Interviewer: The target is an AtuA-like ferredoxin-fold domain-containing protein: MSDVLLCDYAHARAGDKGNILSVAVFAYDPEHYAWLARELTVERVAGCLAHRRIGTVRRFELPNLSGLNFVVENALEGGVNASPGIDRHGKSLSYALLDLRLPAPS

The starting binder is a nanobody: QVQLQESGGGLVQAGGSLRLSCAASGSTFNVYLMGWYRQAPGKEREQVAGILIFGFPFYADSVKGRFTISRDNDTVYLQMNSLKPEDTAVYYCAADQGTAYGGGEPIDYWGQGTQVTVSS

This is the structural model for those sequences.
């Protein structure tokens, strides 16, 4: 089973509030929502961020929008000692998620 | 634990407006998503609108343009305009703490519901 890039199947919208980042991911095709929800787990997203010393990652399902919203707590606290200018608004998180390779939808 | 208390339901004529409120209390600091569901007799409960603590309101297609959800901390409001008889249902407030990294089951909290009746 070959992997696919998330960016070929979904788009993302990032935001932040204090030290909390929010990234919403929406499938282009509603028929792929079930696949998206199955594959883009909190564990996979947390693994994508393991190098940042983040707090809790939470996932919210938005089935009416064919989307998932991730909230990353304490996302900016680790950034003080890293590359703070690059990751200021969570923009690189949305790009990192969209570059994920996932098992192809069935 | 989170407790939800709804208000604002009632009887209104078609074309009218109602404003629902839902106040959350208790251990609310991780309540990132609040919203409204409705259930008409003989039908499945359906999501009407939701809003994350960061904004990002979303709506069912059947109410888009007529309903507006807003949130002030732990209180969520649903402004319902241009009401139709098909909007008649019990409306439930819900709060969702999401799925956290490392596993635990999602925790959903529900209000007791408030009746909205739209007469023609």
């Amino acid at each position: 089973m070959s992997d696919v890039l998330l960016c070929d199947y979904a788009h993302a919208r990032a935001g932040d509030k204090g030290n909390i980042l929010s990234v919403a991911v929406f499938a282009y095709d509603p028929e792929h929502y079930a696949w998206l929800a199955r594959e883009l787990t909190v564990e996979r997203v947390a693994g994508c961020l393991a190098h940042r010393r983040i707090g809790t990652v939470r996932r919210f399902e938005l089935p009416n929008l064919s989307g998932l919203n991730f909230v990353v707590e304490n996302a900016l606290e680790g950034g003080v000692n890293a590359s703070p200018g690059i990751d200021r608004h969570g923009k690189s998180l949305s790009y990192a998620l969209l570059d994920l390779r996932l098992p192809a939808p069935s | 634990q989170v407790q939800l208390q709804e208000s604002g339901g009632g009887l209104v004529q078609a074309g009218g407006s109602l404003r629902l409120s839902c106040a959350a209390s208790g251990s609310t600091f991780n309540v990132y998503l609040m919203g409204w569901y409705r259930q008409a007799p003989g039908k499945e409960r359906e999501q009407v609108a939701g809003i994350l603590i960061f904004g990002f309101p979303f709506y069912a297609d059947s109410v888009k343009g007529r309903f507006t959800i807003s949130r002030d901390n732990d209180t969520v409001y649903l402004q319902m305009n241009s009401l139709k008889p098909e909007d008649t249902a019990v409306y439930y407030c819900a709060a969702d703490q999401g799925t956290a990294y490392g596993g635990g089951e999602p925790i959903d909290y529900w209000g007791q519901g408030t009746q909205v009746t739209v007469s023609s």

With each chain numbered sequentially, where do they meet?

Designer: Mostly on the target's strands, where I20, F60, L62 and V71 offer hydrophobic surface among the charged R13, K17, R58 and E73. The nanobody's CDR1 and CDR2 loops cover that face, while CDR3 hydrogen-bonds to the backbone of target V57 and R59. Nothing here is measured in a lab: the structures and every effect are computed.

Interviewer: Each step mutates the binder and is compared with the baseline, the best design so far. Which way does binding move with L52→Y?

Designer: Downward, in the prediction. In CDR2, L52 rests against target F60 and N69. The tyrosine variant has no reliable placement, so I can only infer that a larger, polar-tipped ring crowds this spot. Leucine stays.

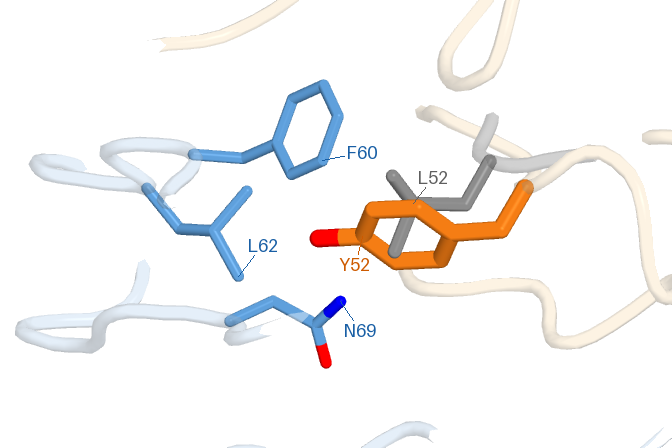
L52→Y beside target F60, L62 and N69, with the old side chain gray, the new one orange and target residues blue. Only one of the repeated predictions is pictured each time, with dashes for its possible hydrogen bonds; a bond that most other predictions lack is treated as absent in the text.

Interviewer: With F29→S/T99→S/A100→T/Y101→H, would binding remain the same?

Designer: No, it is predicted to increase, and this becomes the baseline. In CDR3, T100 adds target T56 to alanine's contact with R58. S99 gives up target V42 but keeps the backbone bond to R59. H101 only brushes target E43, losing tyrosine's packing and its backbone bond to V57. Position 29, in CDR1, has no steady contact either way. No single mutation can take the credit.

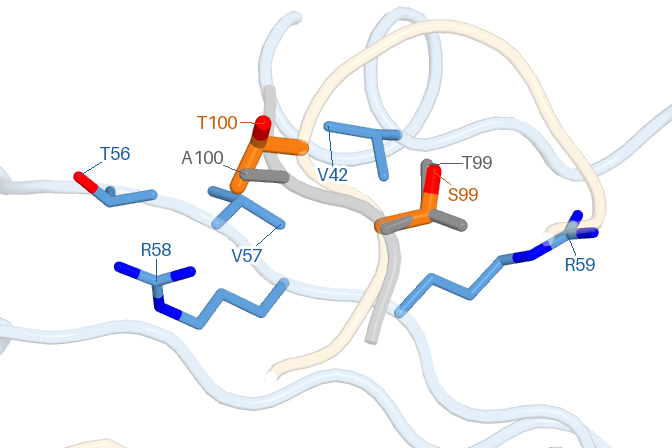
A100→T and T99→S with target V42, T56, V57, R58 and R59.

Interviewer: After Y59→A/S99→T/T100→S/E105→Q, does binding go down?

Designer: Yes, predicted binding falls, so the baseline stands. Binder position 100 trades its packing against target T56 and R58 for glancing contacts, and position 59 loses a faint touch on target N64. T99 keeps the backbone bond, and neither residue at 105 makes steady contact. Threonine's missing methyl at 100 may matter, but it isn't isolated.

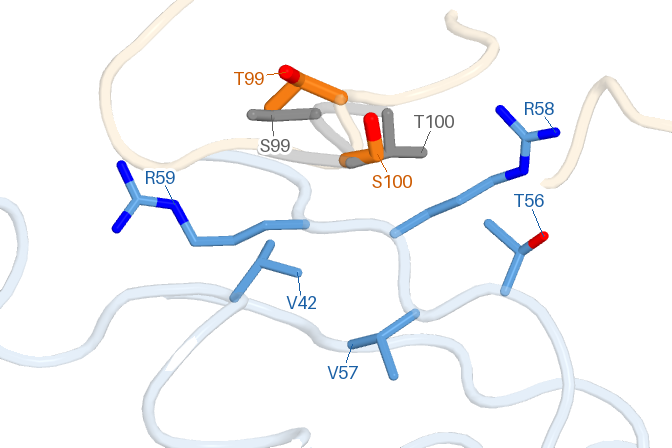
S99→T and T100→S with target V42, T56, V57, R58 and R59.

Interviewer: Does N30→G undermine what the baseline does well?

Designer: No, it keeps pace in the prediction, though it isn't adopted. In CDR1, N30 lies against target R58, whereas glycine just grazes target F60. The asparagine's contact seems dispensable.

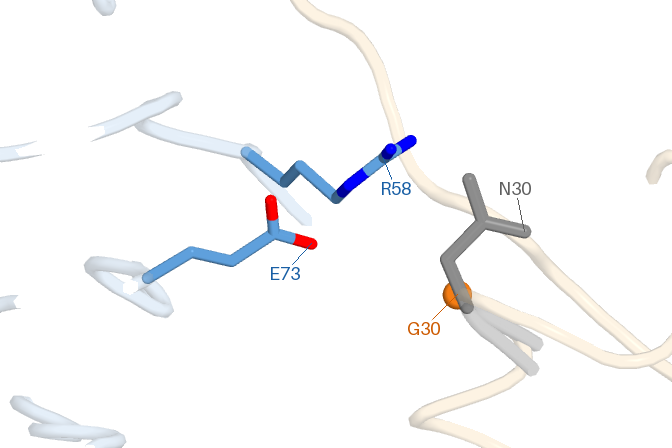
N30→G near target R58 and E73.

Interviewer: Which direction does Y32→M take binding?

Designer: Downward, as modelled, so tyrosine stays. Its ring, in CDR1, lies against target I20, R58, F60 and V71, and it hydrogen-bonds to E73. Methionine is hydrophobic but offers neither a flat ring nor a hydroxyl, which may be why the variant finds no dependable pose.

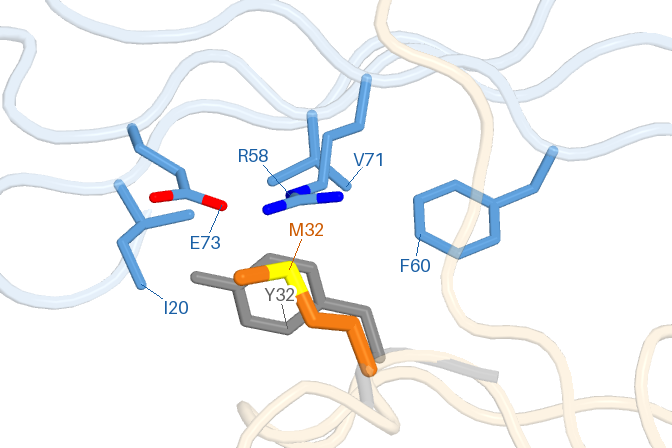
Y32→M with target I20, R58, F60, V71 and E73.

Interviewer: If Y32→G/F54→Y/S99→G/T100→K were the only difference, would binding hold steady?

Designer: No, it is expected to decrease, and the set is dropped. G32 loses the tyrosine's packing and hydrogen bond. In CDR2, Y54 keeps target I20 but exchanges K17 and S22 for V71. K100 makes only light contacts, while G99 retains its backbone bond. The backbone bond to target R58 passes from binder Q97 to N30. I suspect the missing ring at 32, but the effects can't be separated.

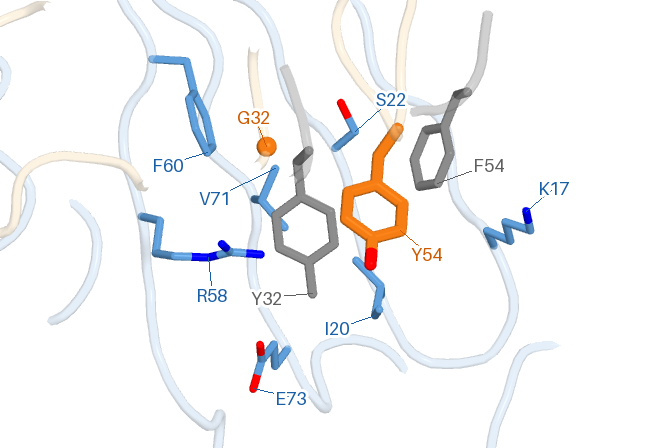
F54→Y and Y32→G with target K17, I20, S22, R58, F60, V71 and E73.

Interviewer: Does binding drop after P57→T?

Designer: No, predicted binding rises instead, giving a new baseline. Neither residue at this CDR2 position touches the target steadily, but binder L52 gains packing against target F60. Proline restricts the backbone, so replacing it perhaps lets the loop settle better.

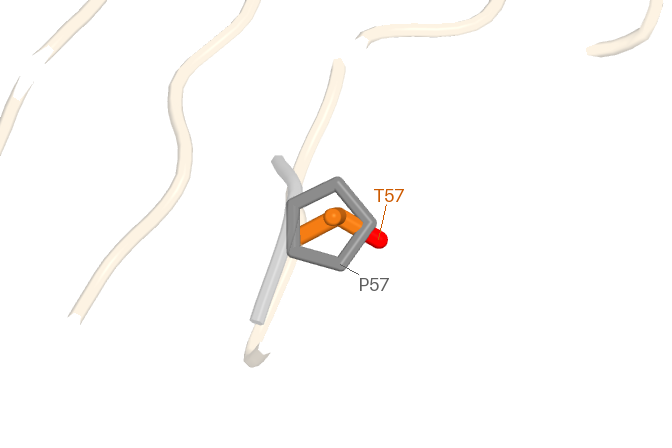
P57→T, with no target residue close enough to draw.

Interviewer: Does I107→V undercut the baseline?

Designer: Yes, it is predicted to bind more weakly, so isoleucine remains. This CDR3 position has no steady target contact before or after, so the contacts don't explain the loss.

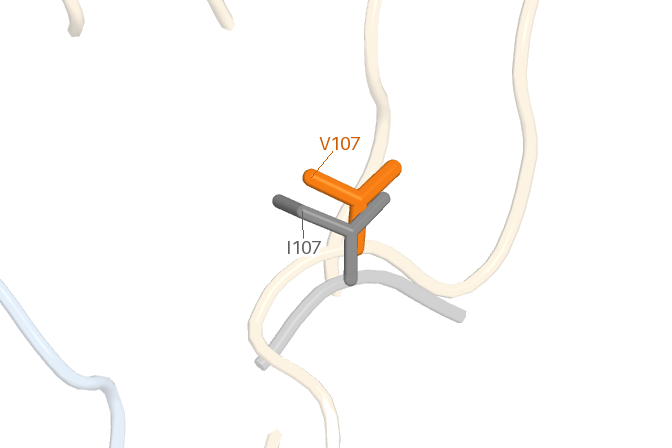
I107→V, with no target residue near enough to show.

Interviewer: Where does binding go with S99→W?

Designer: Sharply downward in the prediction, with no trustworthy pose, and serine stays. Binder position 99 pairs its backbone with target R59, a bond that serine, threonine and glycine all keep. Tryptophan is probably too bulky for so close an approach.

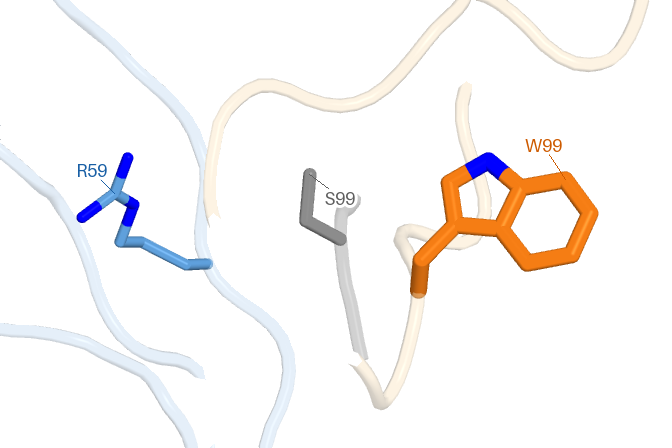
S99→W beside target R59.

Interviewer: Would F58→H alone leave binding unchanged?

Designer: No, computed binding decreases, so it isn't kept. In CDR2, F58 spans target L62 and L65, while histidine holds only L65. A smaller, more polar ring seems a poorer partner for two leucines.

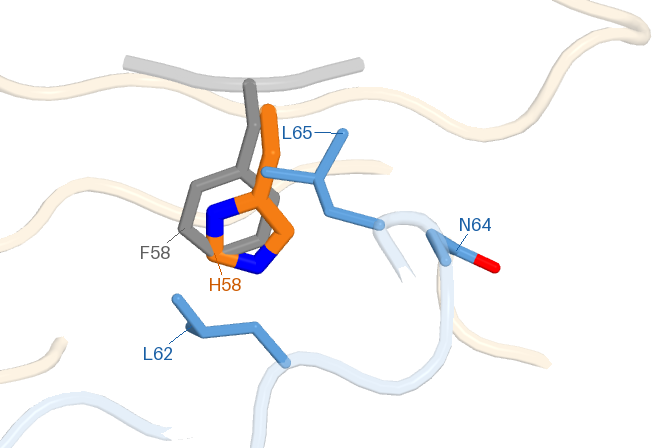
F58→H with target L62, N64 and L65.

Interviewer: Does binding go down after Y32→V?

Designer: Yes, steeply in the prediction, and the variant can't be placed with confidence. A short, branched side chain presumably can't cover the patch from target I20 to F60 or bond to E73. As with methionine, being hydrophobic isn't enough. Tyrosine stays.

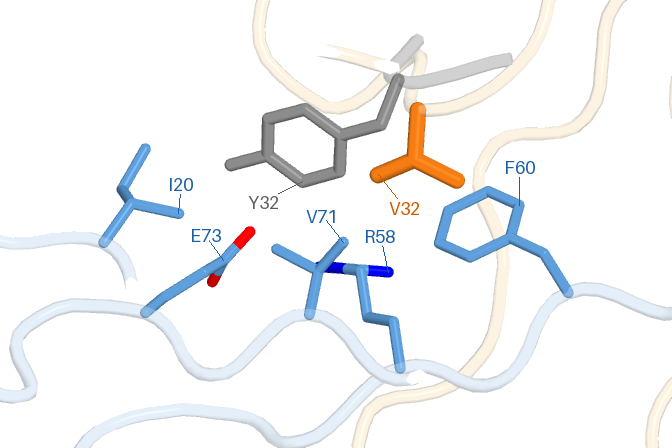
Y32→V laid onto the earlier design's pose, with target I20, R58, F60, V71 and E73.

Interviewer: Now that the baseline carries T57, does N30→G undermine it?

Designer: No, the prediction builds on it, and this becomes the baseline. Asparagine's packing against target R58 gives way to light touches on R58, F60 and E73, which hardly explain a gain. The same mutation was neutral alongside binder P57, so its effect appears to depend on context, perhaps through loop shape.

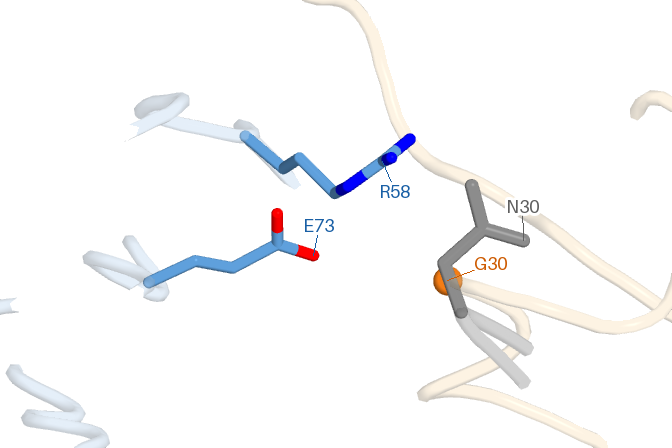
N30→G beside target R58 and E73.

Interviewer: Which way does binding move with L33→V/T100→M/G102→L/G104→E?

Designer: Far downward, as predicted, with no credible pose, so none is kept. In the baseline, L33 contacts target F60 and T100 contacts target T56, while the backbones of G102 and G104 bond to target E43 and E61. Side chains on those CDR3 glycines could distort the loop, and E104 could repel target E61, but no one mutation can be blamed.

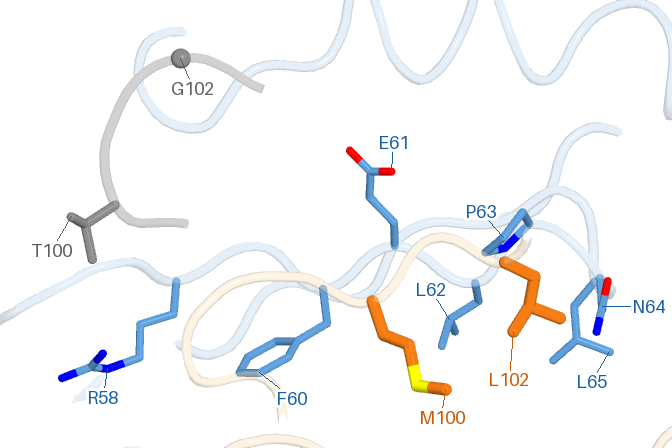
G102→L and T100→M laid onto the earlier design's pose, with target R58 and F60 through L65.

Interviewer: Would binding stay the same with I107→V on this baseline?

Designer: No, it is again predicted to decrease, and isoleucine stays. There is still no steady contact, though this time binder G104 loses its backbone bond to target E61. Isoleucine may help support CDR3's shape.

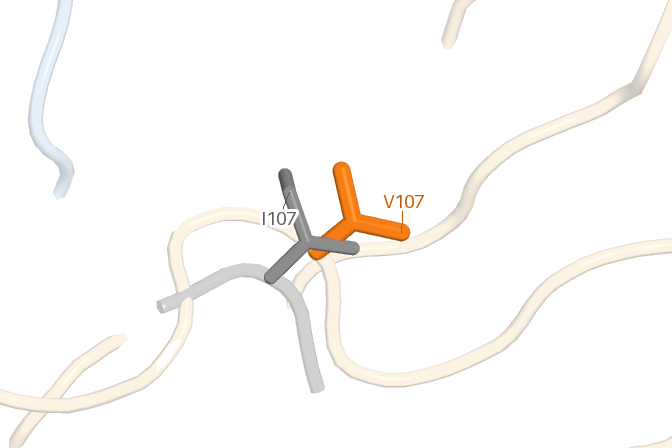
I107→V, with no target residue within drawing range.

Interviewer: After F58→L, does binding fall?

Designer: Yes, in the prediction, so phenylalanine remains. Like histidine, leucine keeps target L65 and loses L62, and binder I53 also comes off target I20. Since leucine is hydrophobic too, the phenyl ring's size and shape probably matter.

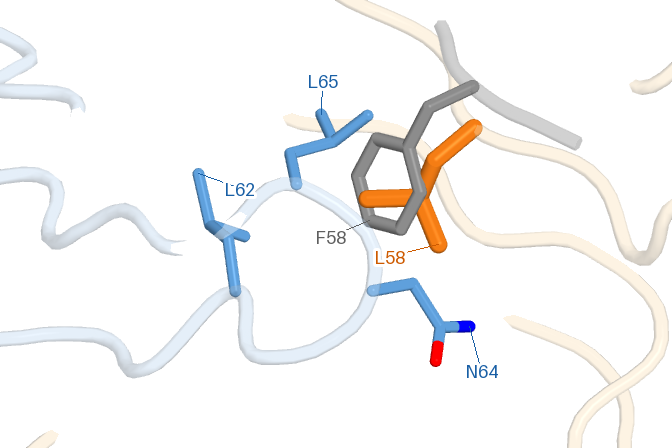
F58→L with target L62, N64 and L65.

Interviewer: Does I53→V work against the baseline?

Designer: No, predicted binding stays about level, and the baseline is unchanged. In CDR2, I53 sits against target I20 and V71, whereas valine only skims S22 and V71. Binder G104 also loses its bond to target E61. Apparently these contacts can go at little cost, so that bond alone is a weak explanation for the result at 107.

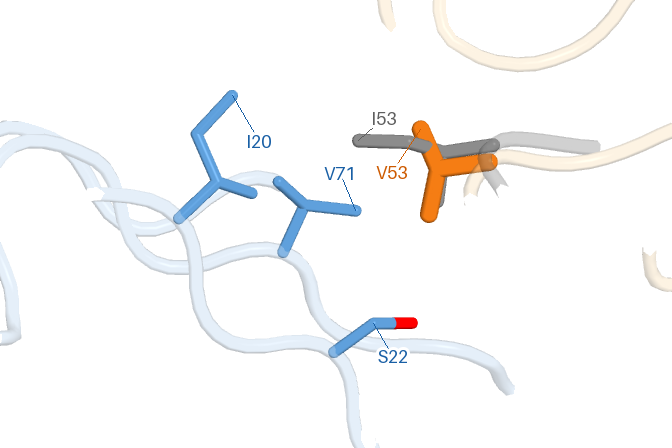
I53→V with target I20, S22 and V71.

Interviewer: What direction does binding take with Q97→M?

Designer: Strongly downward, as computed, so glutamine stays. Both residues at this CDR3 position make a backbone bond to target R58, so the contacts don't account for it. Glutamine's polar amide might help organize the loop.

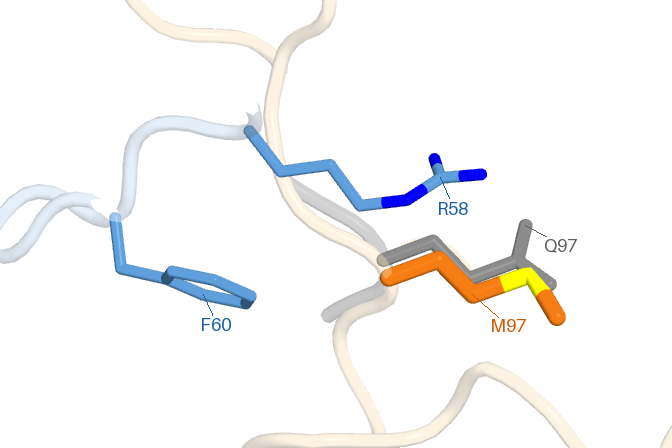
Q97→M near target R58 and F60.

Interviewer: If G98→K were the only change, would binding remain the same?

Designer: No, it is predicted to fall heavily, with no convincing pose, so glycine stays. G98 lightly touches target R59 and F60, between binder residues that bond to that strand. Lysine probably lacks room there, and it brings positive charge near the target's arginines.

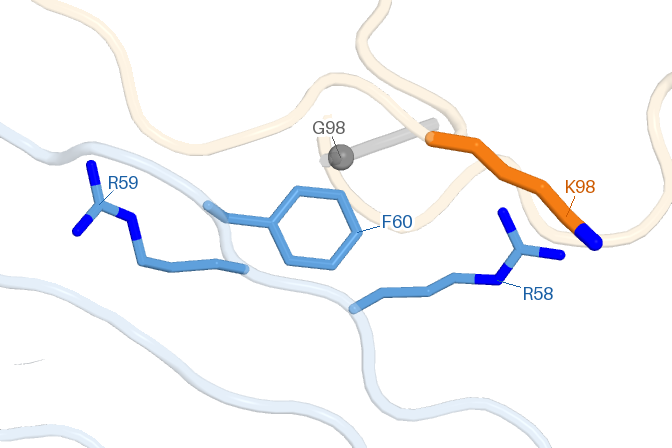
G98→K laid onto the earlier design's pose, with target R58, R59 and F60.

Interviewer: Does binding go down with F56→L?

Designer: Yes, modelled binding declines, and the mutation is dropped. In CDR2, F56 nestles against target R13, F26 and L65. Leucine merely brushes these and their neighbors, and binder I53 loses target I20. A broad ring seems better suited to lying against an arginine and another aromatic.

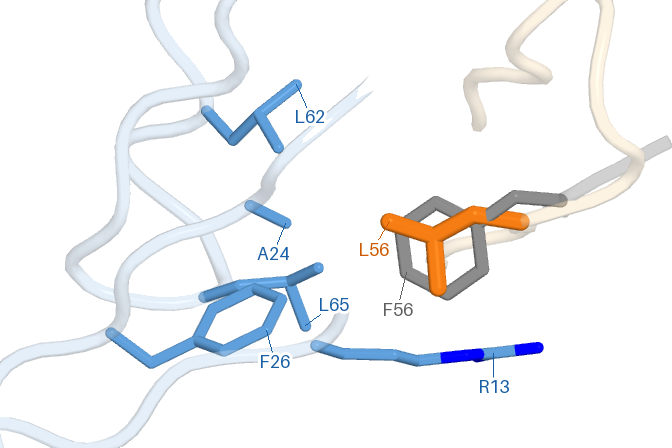
F56→L with target R13, A24, F26, L62 and L65.

Interviewer: Which design comes out best overall?

Designer: The one carrying F29→S/N30→G/P57→T/T99→S/A100→T/Y101→H. It is predicted to bind far better than the start, with moderate confidence in the interface. Its sequence is: QVQLQESGGGLVQAGGSLRLSCAASGSTSGVYLMGWYRQAPGKEREQVAGILIFGFTFYADSVKGRFTISRDNDTVYLQMNSLKPEDTAVYYCAADQGSTHGGGEPIDYWGQGTQVTVSS

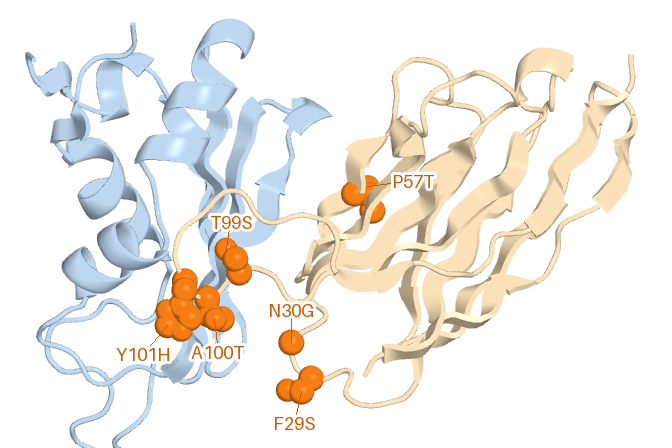
The whole final complex, with the target pale blue, the binder pale orange and side chains that differ from the start as orange spheres.

Interviewer: So what does this target want from a binder?

Designer: The predictions favor aromatic rings across its face: binder Y32 on target I20, R58, F60 and V71 with a hydrogen bond to E73, F56 on target R13, F26 and L65, and F58 on target L62 and L65. Leucine is preferred to tyrosine at binder position 52, beside target F60. Binder L33 and F54 add packing, though neither is tested alone.

They also favor a CDR3 that comes close enough to hydrogen-bond through its backbone to target R58, R59, E43 and E61, with glutamine at 97, glycine at 98 and a small residue at 99. Some positions with little or no contact count too, with G30, T57 and I107 preferred in this binder. What they disfavor is shrinking the rings at 32, 56 and 58, removing the amide at 97, or adding bulk at 52, 98 or 99.